An aspartate on a helix of the target was the landmark of this site: a negative charge set among leucine, phenylalanine and methionine side chains. The target was a DUF6306 domain-containing protein from a Desulfobacteraceae bacterium, possibly just one domain of it, and our binder was a nanobody. Every structure and every verdict on binding here came from computational prediction, not from measurement.

The target's sequence: MSKIDTNTFLDFYNMLLEAERAGVTVLSEMNKQVGDQRLKPILEKFLRDEGVNCRILVSLIHDLNAEPSDKTGAFVDKIRALDNLDEKIQLLIRGQEWVARKIREFQSHLPAGSAFLFMDAIKVQHEENVDTLKKYFNR

The starting nanobody: QVQLVESGGGLVQAEGSLRLSCLVSGDIFSYVSKGWYRQAPGKQREFVARIDPYDDTEYADSVRGRFTISKDNSKKTLYLQMGSLQPEDTAVYYCRLMGSKDYWGQGTQVTVSS

Computed backbone of the complex, before any changes:
């Protein structure tokens, strides 16, 4: 059993929170511009899910008796730098993969209980989002 | 506990190269921004380079194009490849982890002779 300190959990949760906030911002901006009837509901669902994920992460941080970061990850700037939708979707896929991978790498440190279950749920959610975007892209 | 140990400093001629390493004891390495700072005699400590968990990098203007920051998560090691060194690069170089707490190494001296 790994004896990992509270600050490492805090830093992990904040890293994810900043990434999910970037996702919320990006998805909100893209939803205002997308007219494709198949894609729009996909992005709307992702937006709602990532908003919920932010609230979960804030709650986990509060359980550590800490305050959440007020930052948003640089992913927003990366997406904004792209000109076309297909490139943005491919970068979204990579972002979803990144989150799932980071949770997978960290899971051995999580004790059994609600934190493990929430992280596993967010990981699976991101794995499914990758599949959904790839299927849309390969329509 | 988290410890940061720098190595690779020394005396080098102008236009030379050095590679600094910072070995970190602790799992926190992968989840925080990490970077290099330097302090020349009689001056304030200044930012040199940073890499975040998303692998985005940032450099001070004075070193852009000459220095490269990199990391190896499996070895928990942060690197600074310094090229085209000039006397004004002479300083103590510090490794930093920028998370919920700041962690600093003890520093390694880099001296660039003219």
């Amino acid at each position: 059993m790994s004896k990992i300190d509270t600050n490492t959990f805090l830093d992990f949760y904040n890293m994810l929170l900043e990434a999910e906030r970037a996702g919320v911002t990006v998805l909100s901006e893209m939803n205002k511009q997308v007219g494709d009837q198949r894609l729009k509901p996909i992005l709307e669902k992702f937006l709602r899910d990532e908003g919920v994920n932010c609230r979960i992460l804030v709650s986990l941080i509060h359980d550590l008796n800490a305050e959440p970061s007020d930052k948003t990850g640089a992913f927003v700037d990366k997406i904004r730098a792209l000109d076309n939708l297909d490139e943005k979707i491919q970068l979204l896929i990579r972002g979803q993969e990144w989150v799932a991978r980071k949770i997978r790498e960290f899971q051995s440190h999580l004790p059994a209980g609600s934190a493990f279950l929430f992280m596993d749920a967010i990981k699976v959610q991101h794995e499914e989002n990758v599949d959904t975007l790839k299927k849309y892209f390969n329509r | 506990q988290v410890q940061l140990v720098e190595s690779g400093g020394g005396l080098v001629q102008a236009e030379g190269s050095l590679r600094l390493s910072c070995l970190v004891s602790g799992d926190i390495f992968s989840y925080v921004s990490k970077g290099w700072y330097r302090q020349a005699p009689g001056k304030q400590r200044e930012f040199v380079a940073r890499i975040d968990p998303y692998d985005d990098t940032e450099y001070a203007d004075s070193v852009r194009g000459r220095f490269t920051i990199s990391k190896d998560n499996s070895k928990k090691t942060l690197y600074l490849q310094m090229g085209s060194l000039q006397p004004e690069d002479t300083a103590v170089y510090y490794c930093r982890l920028m998370g919920s707490k700041d962690y600093w190494g003890q520093g390694t001296q880099v001296t660039v002779s003219s």

Numbering ran sequentially along each chain, with no antibody scheme. That aspartate was the target's D11, approached by both CDR1 and CDR3, while CDR2 lay against the target's M15, W98 and K78. A script chose the swaps, and each variant was built on, and compared with, the best design so far, which we'll call the working design.

## Y31F with D56P

Against the target, the variant pairing Y31F in CDR1 with D56P in CDR2 was predicted to perform far worse than the starting design. The binder's Y31 had rested on the target's T8, D11, F12, M15 and F106, and its D56 had formed a salt bridge with K78. Afterwards, the complex could not be placed with confidence. One swap removed a hydroxyl, while the other removed a charge and constrained the backbone. Either could have been responsible, and neither was kept.

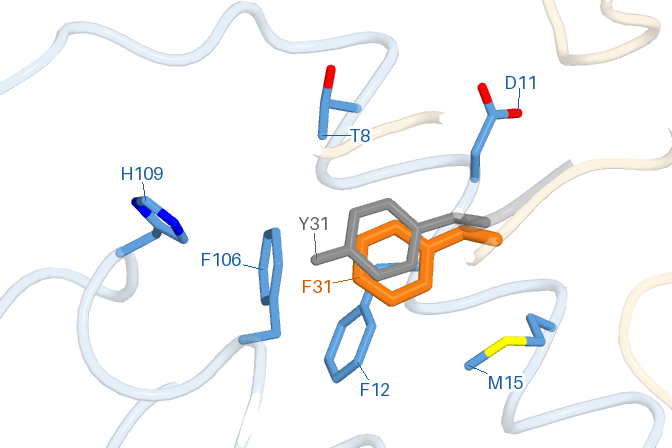
Y31F near the target's T8, D11, F12, M15 and F106, with the old side chain gray, the new one orange and target residues blue. These views use one predicted model apiece and draw its polar contacts as dashes; the text counts only contacts that most of the models share.

## D27M

Introduced into CDR1, D27M improved the predicted affinity. The aspartate had touched only the target's I4, whereas methionine reached F106 and H109 as well. A flexible, nonpolar side chain probably suited that largely greasy patch better than a short, charged one. Over in CDR2, the backbone of Y54 also gained a hydrogen bond to the target's K78. This variant became the working design.

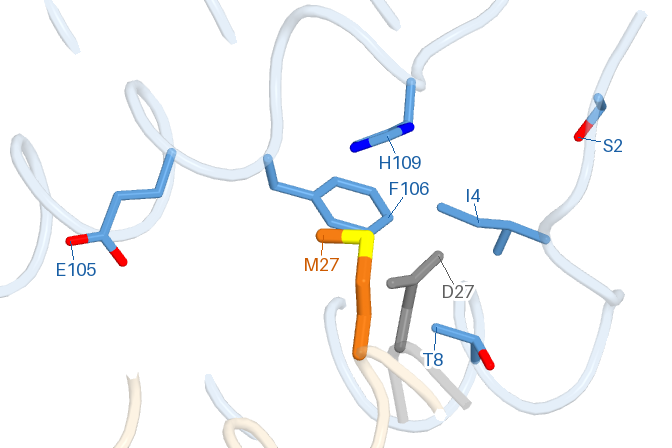
D27M beside the target's I4, F106 and H109.

## Y54F

By the model's reckoning, the Y54F variant was about as good a binder as the working design. In CDR2, the tyrosine had lain against the target's M15 and W98 and hydrogen-bonded to the M15 backbone. Phenylalanine gave up that bond but kept the packing, extended it to E18, A19 and G73, and preserved the backbone bond to K78. Wider packing may have offset the lost hydroxyl. The working design kept its tyrosine.

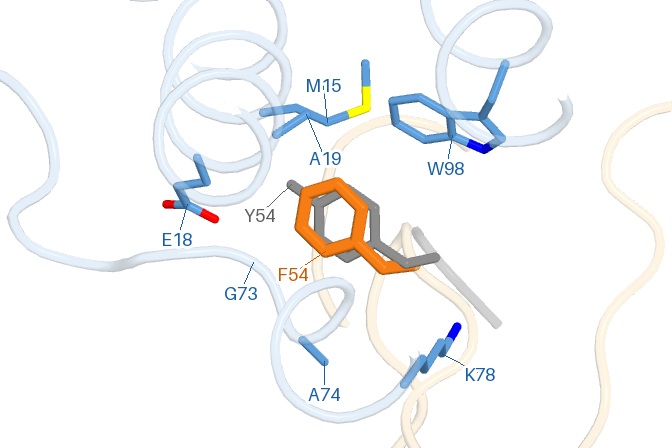
Y54F among the target's M15, E18, A19, G73, K78 and W98.

## K101W

For K101W, in CDR3, the model predicted severely impaired binding. Lysine had leaned on the target's N7, and tryptophan did the same while adding a hydrogen bond to it. So the contacts did not explain the loss. The bulky ring or the missing charge may have mattered, but either way, an extra hydrogen bond was no guarantee of a better design. K101 stayed.

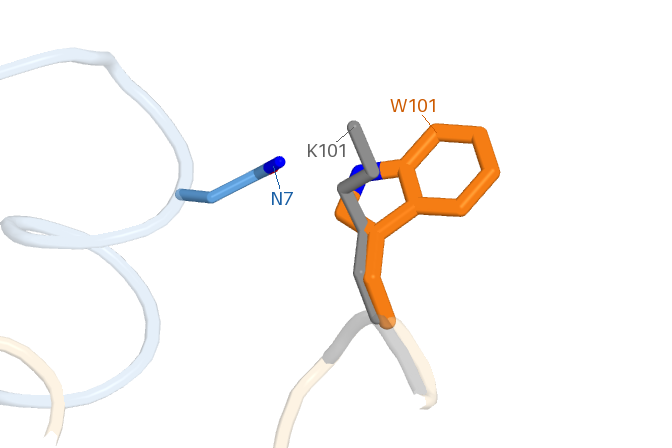
K101W next to the target's N7.

## V32R

With V32R in place, the binder was expected to hold the target far more loosely. This CDR1 valine had sat against the target's D11, and with arginine there, no reliable arrangement of the complex emerged. On paper, a positive charge beside an aspartate looked attractive. Most likely, though, a space that suited a compact valine could not take so long a side chain. We kept V32.

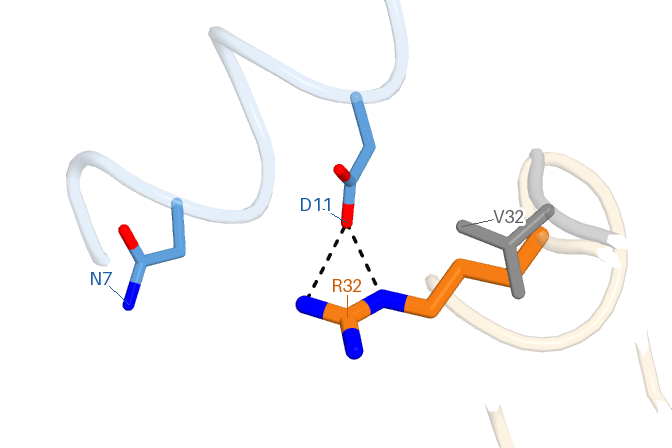
V32R with the target's N7 and D11.

## S100G

The S100G variant performed far worse against the target than the working design, according to the prediction. The CDR3 serine had hydrogen-bonded to the target's N7 and D11 and nestled against L10. Glycine retained only the bond from its backbone to D11. That pointed to the small hydroxyl side chain as an anchor, although glycine may also have loosened the loop. The serine remained.

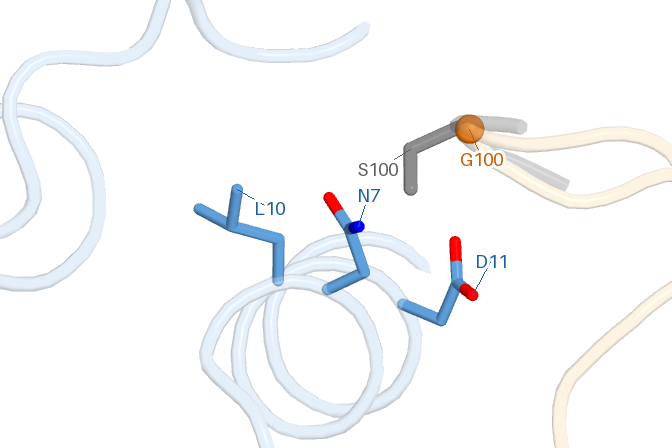
S100G facing the target's N7, L10 and D11.

## S30A

Placed in CDR1, S30A left the computed affinity essentially conserved. Serine had only grazed the target's M15, and alanine did likewise. Unlike the hydroxyl at position 100, this one apparently contributed little, and the working design was unchanged.

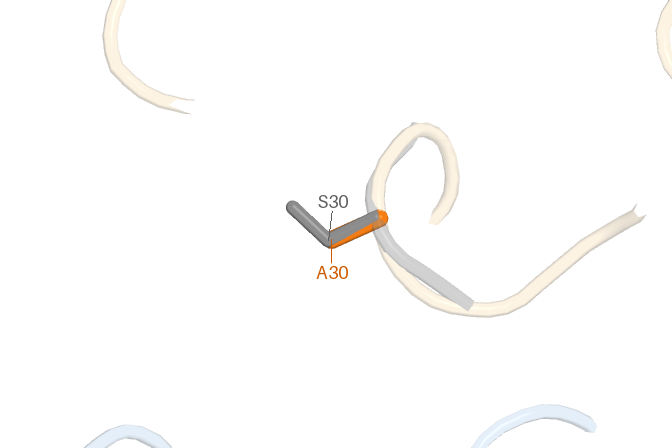
S30A, with no target residue near enough to be drawn.

## Y31N

The model judged the Y31N variant a weaker binder than the working design. Where the CDR1 tyrosine had spanned the target's T8, D11, F12, M15 and F106, asparagine reached only D11 and F12. This time position 31 changed alone, and the likely lesson was that a small polar side chain could not cover the mostly nonpolar surface beneath the ring. Y31 was retained.

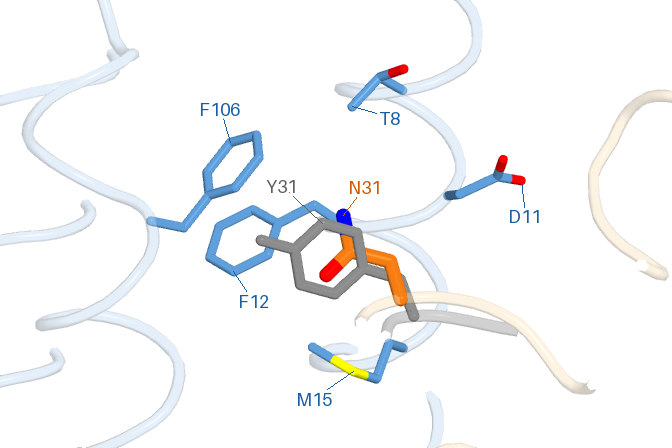
Y31N against the target's T8, D11, F12, M15 and F106.

## S30D with Y54F

For S30D in CDR1 together with Y54F in CDR2, the prediction was improved binding. F54 behaved as before, trading the hydrogen bond to the target's M15 backbone for additional packing on E18, A19 and G73. Position 30 went from brushing M15 to placing a negative charge near the target's E105, which would ordinarily be unfavorable.

Since Y54F alone had made little difference on the same background, the gain seemed to require S30D, either in its own right or in combination. The contacts did not show why. Both swaps entered the working design.

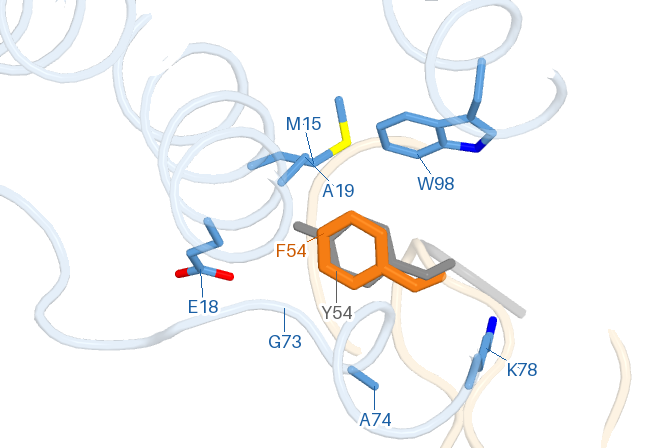
The Y54F swap of this pair, with the target's M15, E18, A19, G73, K78 and W98.

## P53G

Once P53G was introduced, the binder was predicted to grip the target much more loosely. The CDR2 proline had pressed against the target's M15, and the glycine variant yielded no trustworthy pose. Proline offered both a nonpolar surface and a stiff backbone, so its loss may also have unsettled the neighboring F54. We stayed with P53.

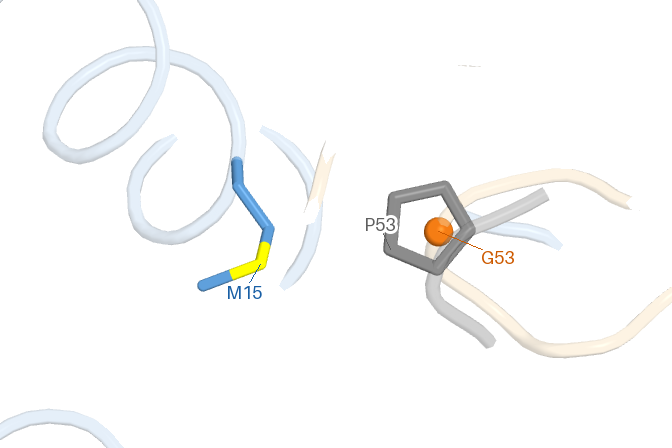
P53G near the target's M15, with the variant laid onto the earlier design's pose.

## D30R

In the model, the D30R variant performed worse against the target than the working design. The CDR1 aspartate had sat near the like charge of the target's E105, while arginine made only glancing contact with E105 and M15. You might have expected opposite charges to help, but no salt bridge appeared. Simple charge pairing evidently did not account for the results at this position, and D30 was kept.

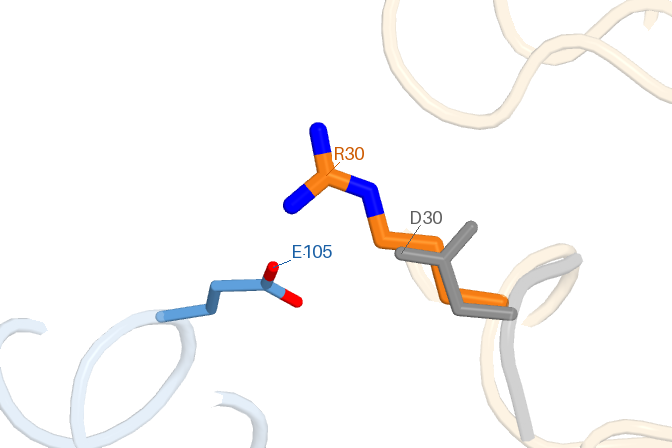
D30R near the target's E105.

## Y31K with V32D

Introduced together into CDR1, Y31K and V32D badly compromised the predicted affinity. The tyrosine had covered the target's patch around F12, M15 and F106, and the valine had touched D11. With both replaced, the model found no convincing placement. Lysine put a charge where an aromatic ring had been, and aspartate would have faced the like charge of D11. Both were plausible liabilities, but their effects could not be separated, and the pair was dropped.

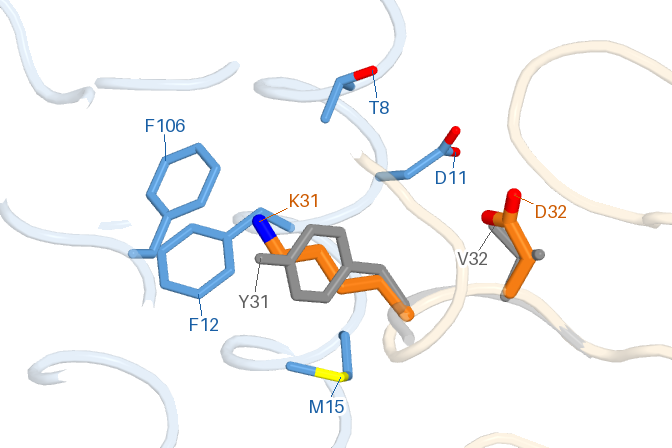
Y31K and V32D with the target's T8, D11, F12, M15 and F106, the variant laid onto the earlier design's pose.

## I28T

By the model's estimate, the I28T variant was a stronger binder than the working design. In CDR1, isoleucine had simply rested against the target's D11, whereas threonine hydrogen-bonded to it. Threonine kept the branched shape while offering the carboxylate a polar partner, which probably explained the gain. The binder's S100 also picked up a hydrogen bond to the backbone of the target's N7. I28T joined the working design.

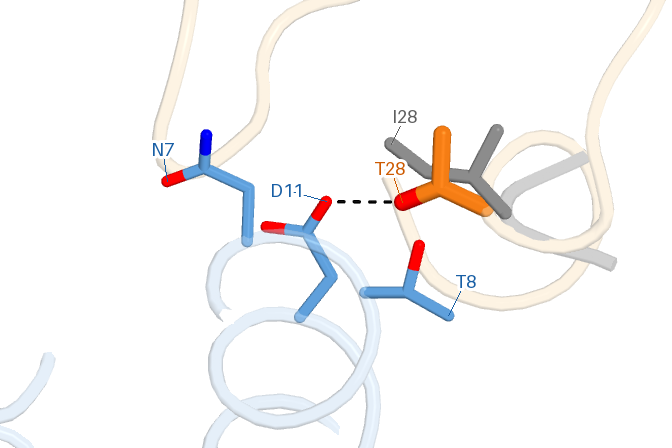
I28T beside the target's N7, T8 and D11.

## G99E

The computed result for G99E, in CDR3, was drastically impaired binding. Glycine had only just reached the target's D11, and with glutamate the binder's position became uncertain. The swap would have brought bulk and negative charge close to that aspartate, right beside the binder's S100. A residue that made almost no contact could still matter, perhaps by leaving room. G99 stayed.

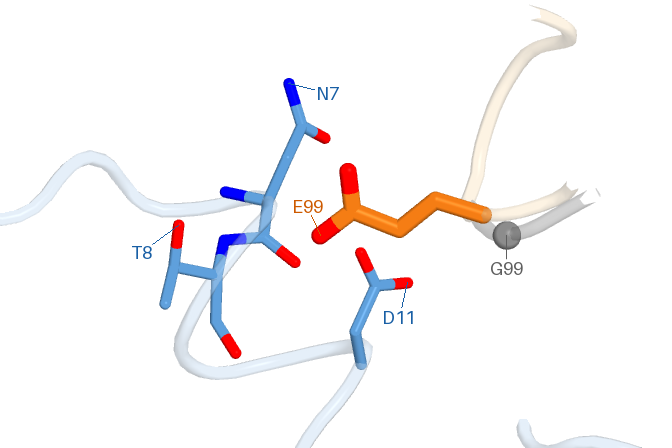
G99E near the target's N7, T8 and D11, with the variant laid onto the earlier design's pose.

## T28Y with Y31V

Carrying both T28Y and Y31V in CDR1, the binder was expected to bind far more loosely. Y28 still hydrogen-bonded to the target's D11, and now lay against N7, T8 and D11. But V31 touched only D11 and F12, giving up T8, M15 and F106. In CDR2, F54 lost its packing on E18 and G73 and its backbone bond to K78, although D56 regained a salt bridge with K78. The shrunken footprint at position 31 recalled Y31N, but neither swap could be blamed alone. Neither was adopted.

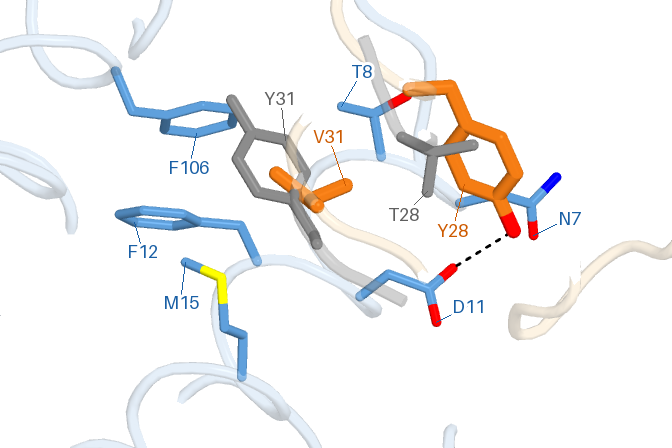
T28Y and Y31V with the target's N7, T8, D11, F12, M15 and F106.

## What the target wanted

The best design overall carried D27M, I28T, S30D and Y54F. It was predicted to bind far better than the start, with a confidently modelled interface.

Its sequence: QVQLVESGGGLVQAEGSLRLSCLVSGMTFDYVSKGWYRQAPGKQREFVARIDPFDDTEYADSVRGRFTISKDNSKKTLYLQMGSLQPEDTAVYYCRLMGSKDYWGQGTQVTVSS

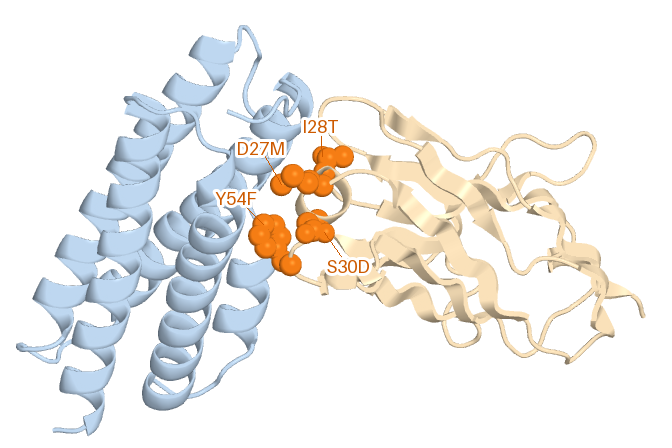
The whole final complex, with the target pale blue, the binder pale orange and the side chains that differ from the start as orange spheres.

Around the target's D11, the predictions favored small hydrogen-bonding side chains: threonine at binder position 28 and serine at 100, the latter also engaging N7. Close by, they preferred compact V32 and G99 to long, charged replacements, and lysine to tryptophan at 101.

On the nonpolar surface, they favored methionine at 27 for the target's I4, F106 and H109, tyrosine at 31 across F12, M15 and F106, and proline at 53 on M15. Position 54, against M15 and W98, accepted either aromatic ring tried. Aspartate was preferred at 30, for reasons the contacts left open. The binder's D56 ended up against the target's A74, so its original salt bridge appeared dispensable.

The things to avoid, on these predictions, were crowding D11 with charged side chains, shrinking the ring at 31, and replacing P53 or S100 with glycine.